# Editing a minibinder against a Thaumasiovibrio protein

The target is a carboxypeptidase regulatory-like domain-containing protein from Thaumasiovibrio.

Target sequence: MFGFKTITLSAMILASTAAFADIRVTDDHTGLWVKVEDSAGQPDAGAKVMITNLPQNRTVYTTNDSGRVFIPISLPSSRSVKLEAVTSDGEELSRYALFSTSND

Starting minibinder: SKKERKKIIDLAIKIAENLVKEKYDKEKANDALNEAVELLEEIFSDEMVEKILNKIVRVVKRVAKKGKYNFFKIKKEFKKIFSEILDEMEKEQ

Predicted complex (target, then binder):
């Protein structure tokens, strides 16, 4: 039975992925609730988070003991917001957040 | 090319389906958005990706705000966004 002879070797590389830290984000119309997790899935307290695509907000935020931080956002229209984070172990992460404002 | 155009329109539909599927879970909706970013970055510049994402966010918000959810309408609007962008790019050739 030879129906699975792989045609593409690249799929078998498995992307060489190790476990990764992660940024999770949701909006509540007044800002972003951010959670940073280390590669073990545990909250990453002390991670540094900032928005990089809004020039009026250059503040660096730090996650609490639960790996969470709230970033207040006031915008005239809904848009994507780009987050960048550095974990306590120095891993760099980025993620787009969907931000929906009640102003539009 | 026509073949690339079809692939991009199919991508727009896939993005719409993923965002619609996750409307009740904001974290999963955000995951779907970032999956879209990964695909778009293979095709478009960083500036264009951000422009596309902003348009997508506004469509999703408008449809969700009405409380009555029409996937056919969302899919149609996503196809329109991508078709217009592709038309603009072709005019510059």
């Amino acid at each position: 039975m030879f129906g699975f002879k792989t045609i593409t070797l690249s799929a078998m590389i498995l992307a060489s992925t190790a476990a990764f830290a992660d940024i999770r984000v949701t909006d509540d119309h007044t800002g972003l609730w951010v959670k940073v997790e280390d590669s073990a899935g545990q909250p990453d307290a002390g991670a540094k988070v900032m928005i990089t695509n809004l020039p009026q907000n250059r503040t660096v935020y730090t996650t609490n003991d639960s790996g969470r931080v709230f970033i207040p956002i006031s915008l005239p229209s809904s848009r994507s917001v780009k987050l960048e984070a550095v974990t306590s172990d120095g891993e760099e992460l980025s993620r787009y957040a969907l931000f929906s404002t009640s102003n539009d | 090319s026509k073949k690339e155009r079809k692939k991009i329109i199919d991508l727009a539909i896939k993005i719409a389906e993923n965002l619609v599927k996750e409307k009740y879970d904001k974290e999963k909706a955000n995951d779907a958005l970032n999956e879209a970013v990964e695909l778009l970055e293979e095709i478009f510049s960083d500036e264009m990706v951000e422009k596309i994402l902003n348009k997508i966010v506004r469509v999703v918000k408008r449809v969700a705000k009405k409380g009555k959810y029409n996937f056919f309408k969302i899919k149609k609007e996503f196809k329109k966004i991508f078709s217009e962008i592709l038309d603009e790019m072709e005019k510059e050739q």

All structures and binding effects here are computed predictions, and none is an experimental measurement.

## Step 1: N30W/N34M

N30W/N34M ranks far lower than the starting design, which remains the incumbent. In the binder's second helix, Asn30 hydrogen-bonds to target Arg95, and both asparagines bond to the backbone of target Tyr96. The variant has no reliable docked model. Bulky, largely nonpolar side chains probably suit this exposed strand backbone poorly, though the two effects cannot be separated.

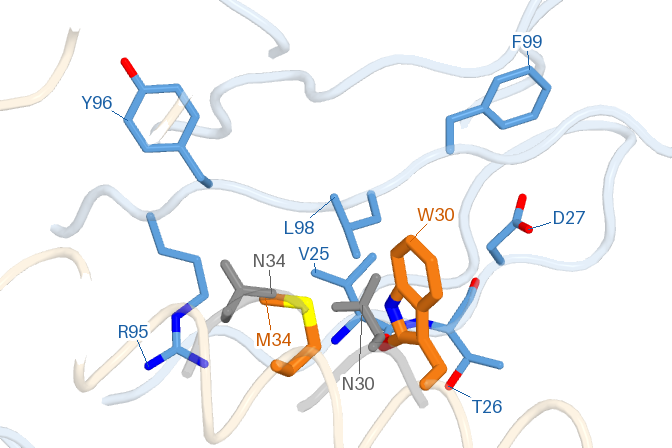
N30W/N34M near target Val25, Arg95, Tyr96 and Leu98, with old side chains gray, new ones orange and target residues blue. The close-ups each come from a single predicted structure, whose polar contacts are dashed; a bond that most other predictions lack is treated as absent in the text.

## Step 2: K61V

With K61V, predicted affinity is higher, and the variant becomes the incumbent. Lys61, in the binder's third helix, bonded to target Ser78 and the Thr101 backbone and formed a salt bridge with Asp104. Valine simply packs against target Ser78 and Ser100. Binder Lys65 takes over the Thr101 bond, while binder Asn30 switches from target Arg95 and Tyr96 to the backbone of Val25 and Leu98. A compact side chain may let the helices seat better.

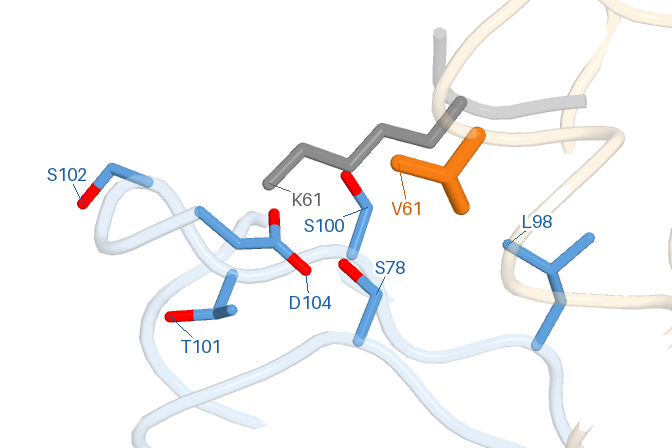
K61V beside target Ser78, Ser100, Thr101 and Asp104.

## Step 3: N30T/N34Q

N30T/N34Q is predicted to be damaging and is dropped. Binder Thr30 still bonds to the target's Leu98 backbone but only packs against Val25, where asparagine made a hydrogen bond. Binder Gln34 keeps the backbone bond to target Tyr96 but stops packing on it, as does binder Leu33. Polarity alone seems insufficient here, and asparagine's reach may matter at either position.

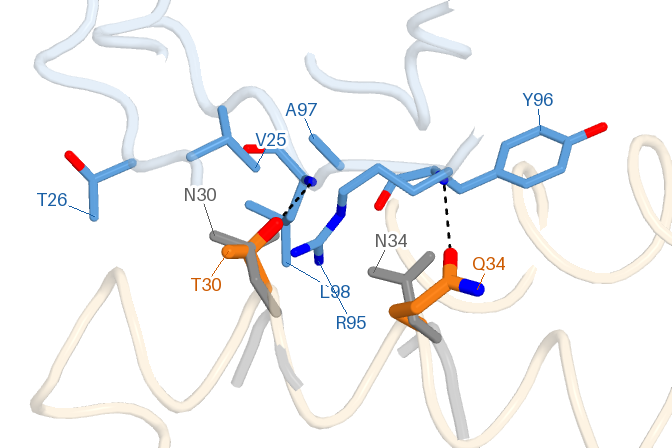
N30T/N34Q with target Val25, Arg95, Tyr96 and Leu98.

## Step 4: V37A

V37A is predicted to be tolerated, with no clear gain, so the incumbent stays. Alanine in the binder's second helix packs against target Tyr96 as valine did, suggesting that a methyl group is enough at this spot.

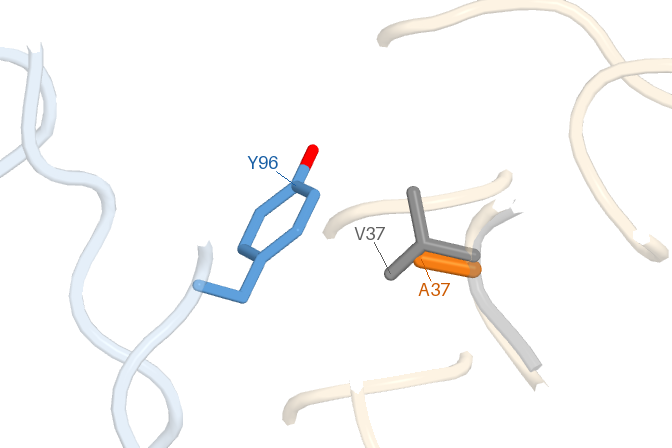
V37A next to target Tyr96.

## Step 5: V57L

Predicted affinity is far lower with V57L, and the edit is discarded. Val57, in the binder's third helix, nestles among target Ser78, Arg79, Ser80 and Leu98. With leucine, the complex cannot be modelled with confidence. Both residues are hydrophobic, so the likely problem is shape: the longer side chain may hold the helix off the target.

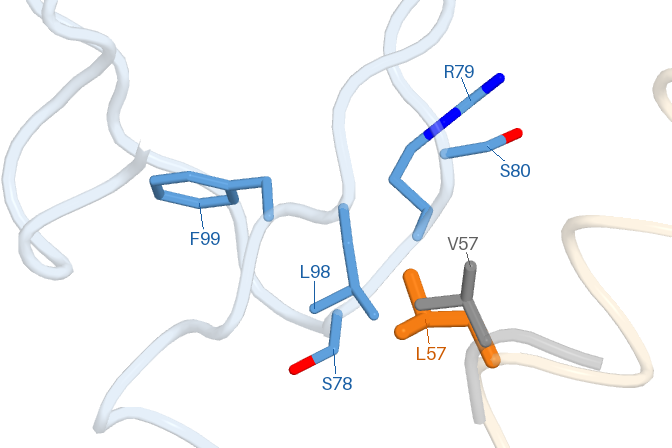
V57L, laid onto the earlier design's pose, among target Ser78, Arg79, Ser80 and Leu98.

## Step 6: K26M/E50K

K26M/E50K ranks far below the incumbent and is set aside. Binder Lys26 packed on target Thr26 and held Asp27 through a backbone bond and a salt bridge, while binder Glu50 only grazed target Asn53, Arg79, Ser80 and Tyr96. No dependable pose emerges for the variant. Methionine cannot make lysine's polar bonds, and Lys50 brings positive charge near target Arg79; either could be responsible.

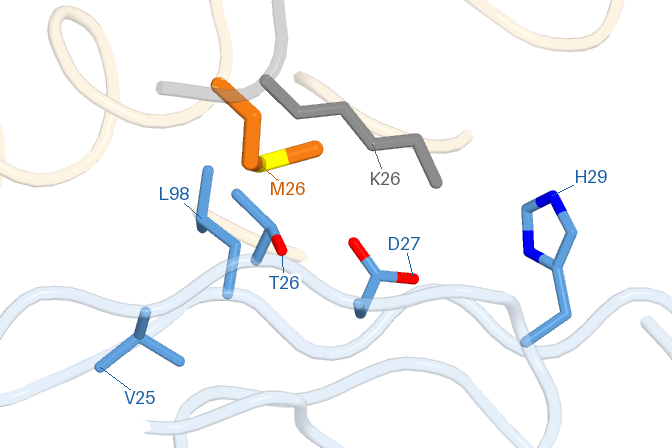
K26M near target Thr26, Asp27 and His29.

## Step 7: E50S

E50S ranks lower, leaving the incumbent in place. Serine in the binder's third helix still brushes target Asn53, Ser80 and Tyr96 but no longer reaches Arg79. Although glutamate's contacts were faint, its negative charge near that arginine plausibly helps.

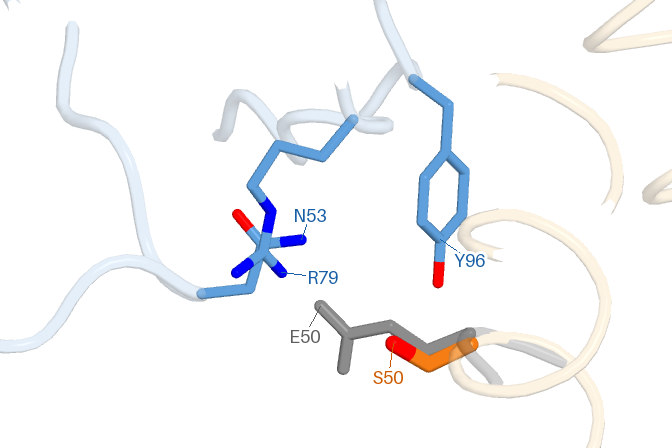
E50S with target Asn53, Arg79 and Tyr96.

## Step 8: N34Y/L53I

N34Y/L53I is predicted to be severely damaging and is not kept. Binder Asn34 and Leu53 meet target Tyr96 from the second and third helices, and the variant has no trustworthy placement. Tyrosine could crowd the strand where asparagine bonded to the backbone, or isoleucine's branching could spoil the packing.

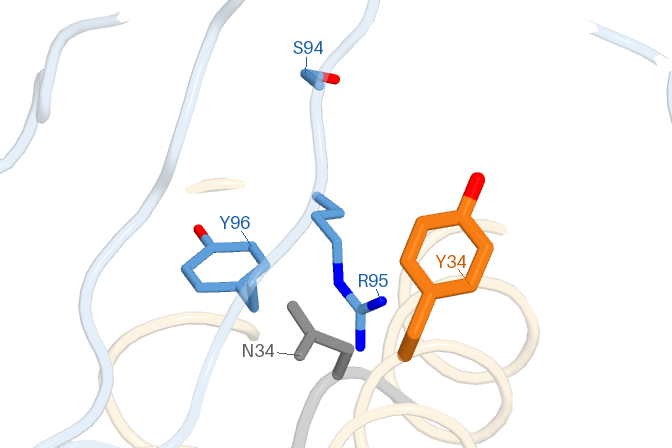
N34Y beside target Ser94, Arg95 and Tyr96.

## Step 9: R58D

For R58D, predicted affinity is lower, so arginine stays. Arg58, in the binder's third helix, made only glancing contact with target Ser78, and aspartate makes no lasting contact. Binder Lys65 also loses its salt bridge with target Asp104, although it now packs there. Extra negative charge may be unwelcome toward this acidic end of the target.

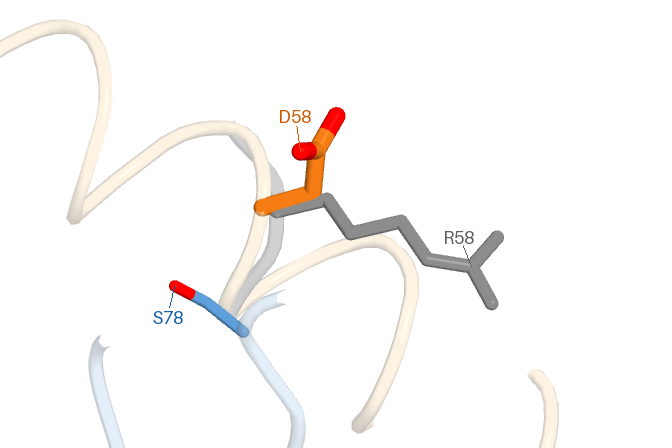
R58D near target Ser78.

## Step 10: V57P

V57P ranks far lower and is rejected. The packing of binder Val57 against target Ser78, Arg79, Ser80 and Leu98 gives way to an uncertain pose. Proline lacks the backbone hydrogen a helix needs and probably distorts this one. Together with leucine's result, this suggests that the site depends on precise geometry.

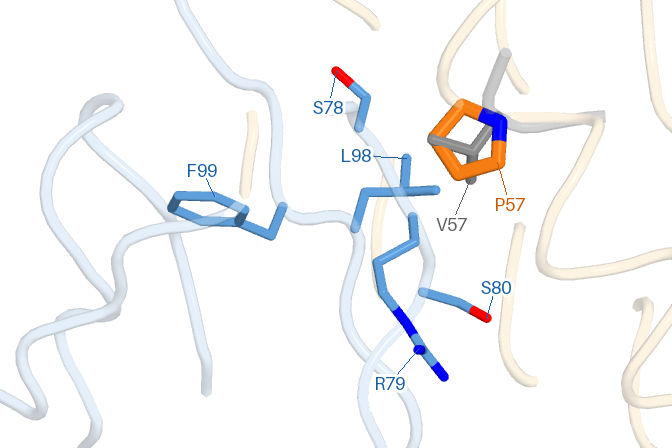
V57P among target Ser78, Arg79, Ser80 and Leu98.

## Step 11: L33F/V57I

Predicted affinity is far lower for L33F/V57I, and the incumbent stands. Binder Leu33 packed on target Tyr96 and Leu98, and binder Val57 also touched Leu98. Enlarging both leaves no convincing docked structure. Overfilling a snug interface is a reasonable explanation, but neither edit can be blamed individually.

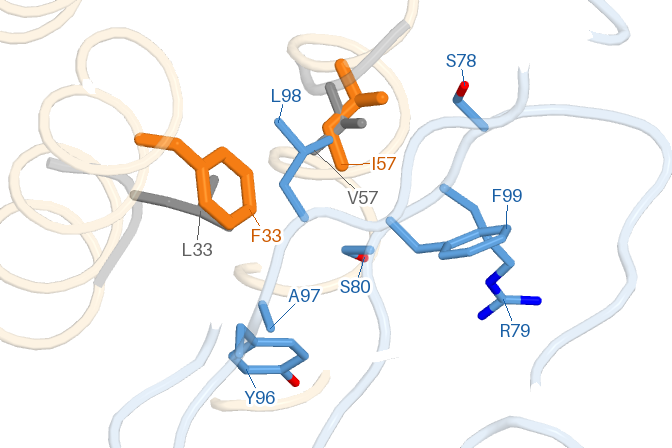
L33F/V57I with target Ser78, Ser80, Tyr96 and Leu98.

## Step 12: K26Q/V49K

K26Q/V49K is predicted to be advantageous, and both edits enter the incumbent. Binder Gln26 gives up the salt bridge to target Asp27 but keeps the backbone bond and the packing on Thr26. In the third helix, binder Val49 had no lasting contact, whereas the longer lysine hydrogen-bonds to target Tyr96. Binder Asn30 and Leu33 now pack on target Ala97, and binder Arg58 bonds to the target's Ser78 backbone. The gain belongs to the pair, and the lost salt bridge appears dispensable.

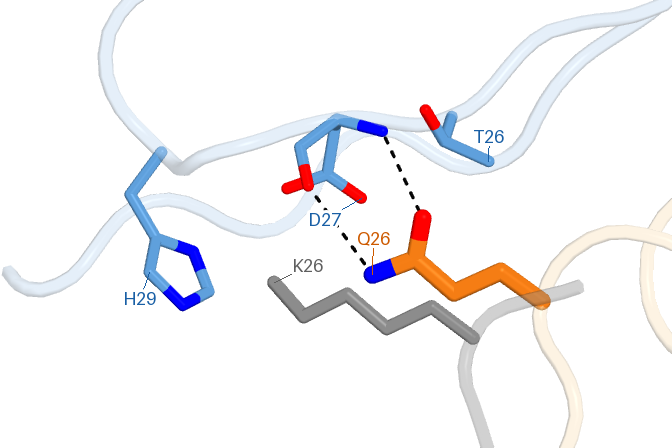
K26Q beside target Thr26, Asp27 and His29.

## Step 13: N18Y/E35A

N18Y/E35A ranks lower and is not carried forward. These positions, in the binder's first and second helices, make no persistent target contact before or after. Binder Lys49 loses its bond to target Tyr96, which may contribute, but the contacts do not explain how these edits cause that.

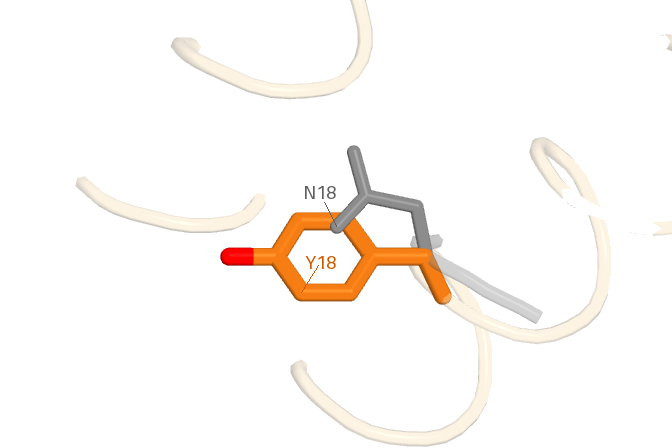
N18Y, with the old binder laid onto the new pose and no target residue close enough to draw.

## Step 14: K21P/N34H

K21P/N34H is predicted to be strongly damaging, so the incumbent is retained. Binder His34 merely skims target Arg95, without asparagine's packing and backbone bond at Tyr96. Binder Lys49 loses its Tyr96 bond too, and binder Val57 and Arg58 let go of target Ser78. Histidine is a plausible culprit, but Pro21, though it sits in a binder loop away from the target, could shift the helices.

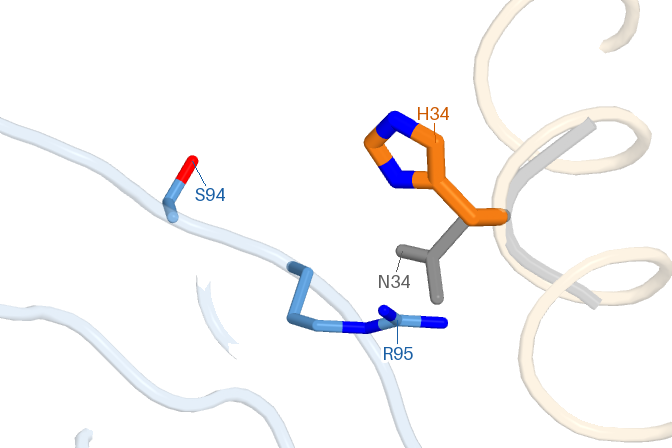
N34H near target Ser94 and Arg95, with the old binder laid onto the new pose.

## Step 15: D46E/F78Y

D46E/F78Y ranks higher and becomes the incumbent. Binder Glu46, in the third helix, just reaches target Tyr96, with which aspartate had no steady contact. Binder position 78, in the fourth helix, stays off the interface. Elsewhere contacts are lost, including the bond from binder Arg58 to target Ser78 and the salt bridge from binder Lys65 to target Asp104. The contacts do not explain the gain; glutamate's greater helix preference is one possibility.

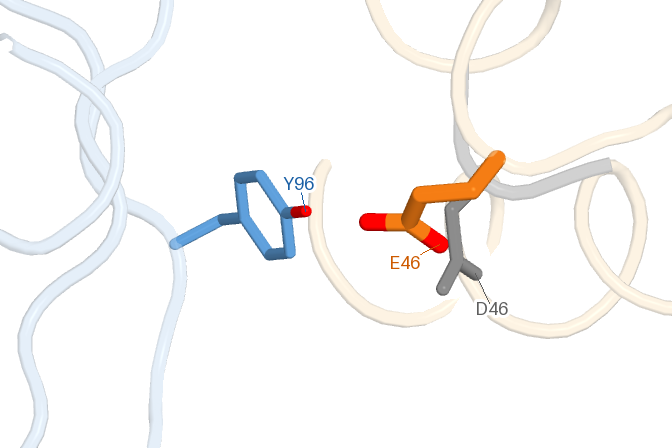
D46E near target Tyr96.

## Step 16: A36I/V37A

Predicted affinity is essentially unchanged by A36I/V37A, which is not adopted. Binder position 36 stays clear of the target, and binder Ala37 again packs on target Tyr96. Binder Gln26 gains a bond to the target's Leu98 backbone, but binder Glu50 loses its salt bridge to target Arg79, and binder Lys49 approaches the like-charged target Lys82. These shifts may roughly cancel.

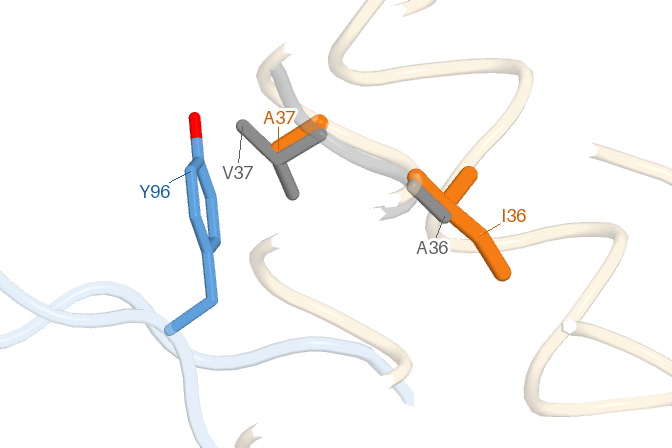
A36I/V37A with target Tyr96.

## Step 17: E77D/M89A

E77D/M89A is predicted to be tolerated without benefit, and the incumbent is unchanged. Both positions lie in the binder's fourth helix and make no sustained target contact in either form, consistent with the neutral result.

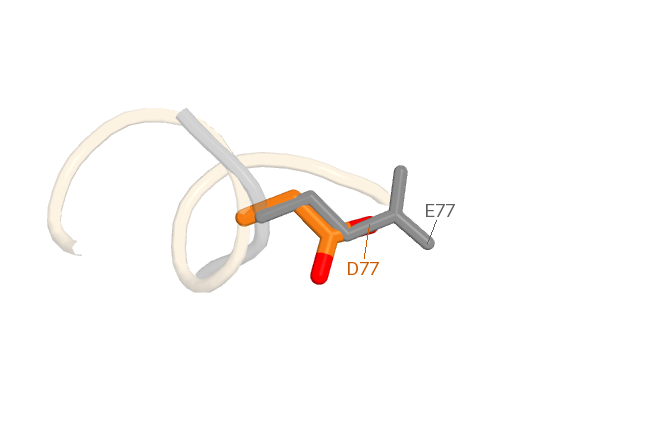
E77D, with no target residue close enough to draw.

## The final design

The best design comes from step 15 and carries K26Q/D46E/V49K/K61V/F78Y. It ranks far higher than the start, and its interface is predicted with confidence.

Final sequence: SKKERKKIIDLAIKIAENLVKEKYDQEKANDALNEAVELLEEIFSEEMKEKILNKIVRVVVRVAKKGKYNFFKIKKEYKKIFSEILDEMEKEQ

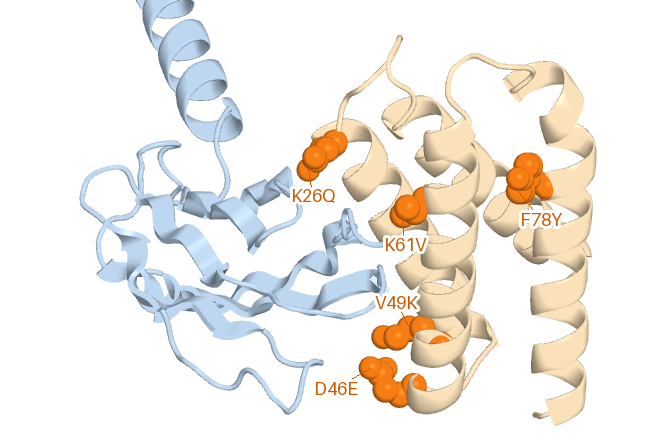
The final complex, with the target pale blue, the binder pale orange and side chains that differ from the start as orange spheres.

## What the predictions favor

The predictions favor a binder whose second and third helices fit closely around target Tyr96 and Leu98. Polar side chains bond to the target's exposed backbone: binder Gln26 to Asp27, Asn30 to Val25 and Leu98, Asn34 to Tyr96, and Asn54 to Ser80. Every variant replacing Asn30 or Asn34 ranks lower, though each carries two edits.

Modestly sized hydrophobic residues supply the packing. Binder Leu33, Leu53 and either valine or alanine at 37 meet target Tyr96. Binder Val57 fits between target Ser78, Arg79, Ser80 and Leu98, and valine is preferred to lysine at binder position 61.

Around this core, binder Glu27, Asp31 and Glu50 pair with target Arg24, Arg95 and Arg79 respectively, and binder Lys49 bonds to target Tyr96. Of these, only Glu50 is tested alone.

The predictions argue against leucine or proline at binder position 57, serine at 50 and aspartate at 58. Paired edits also counsel against bulkier side chains at 30, 33 and 34.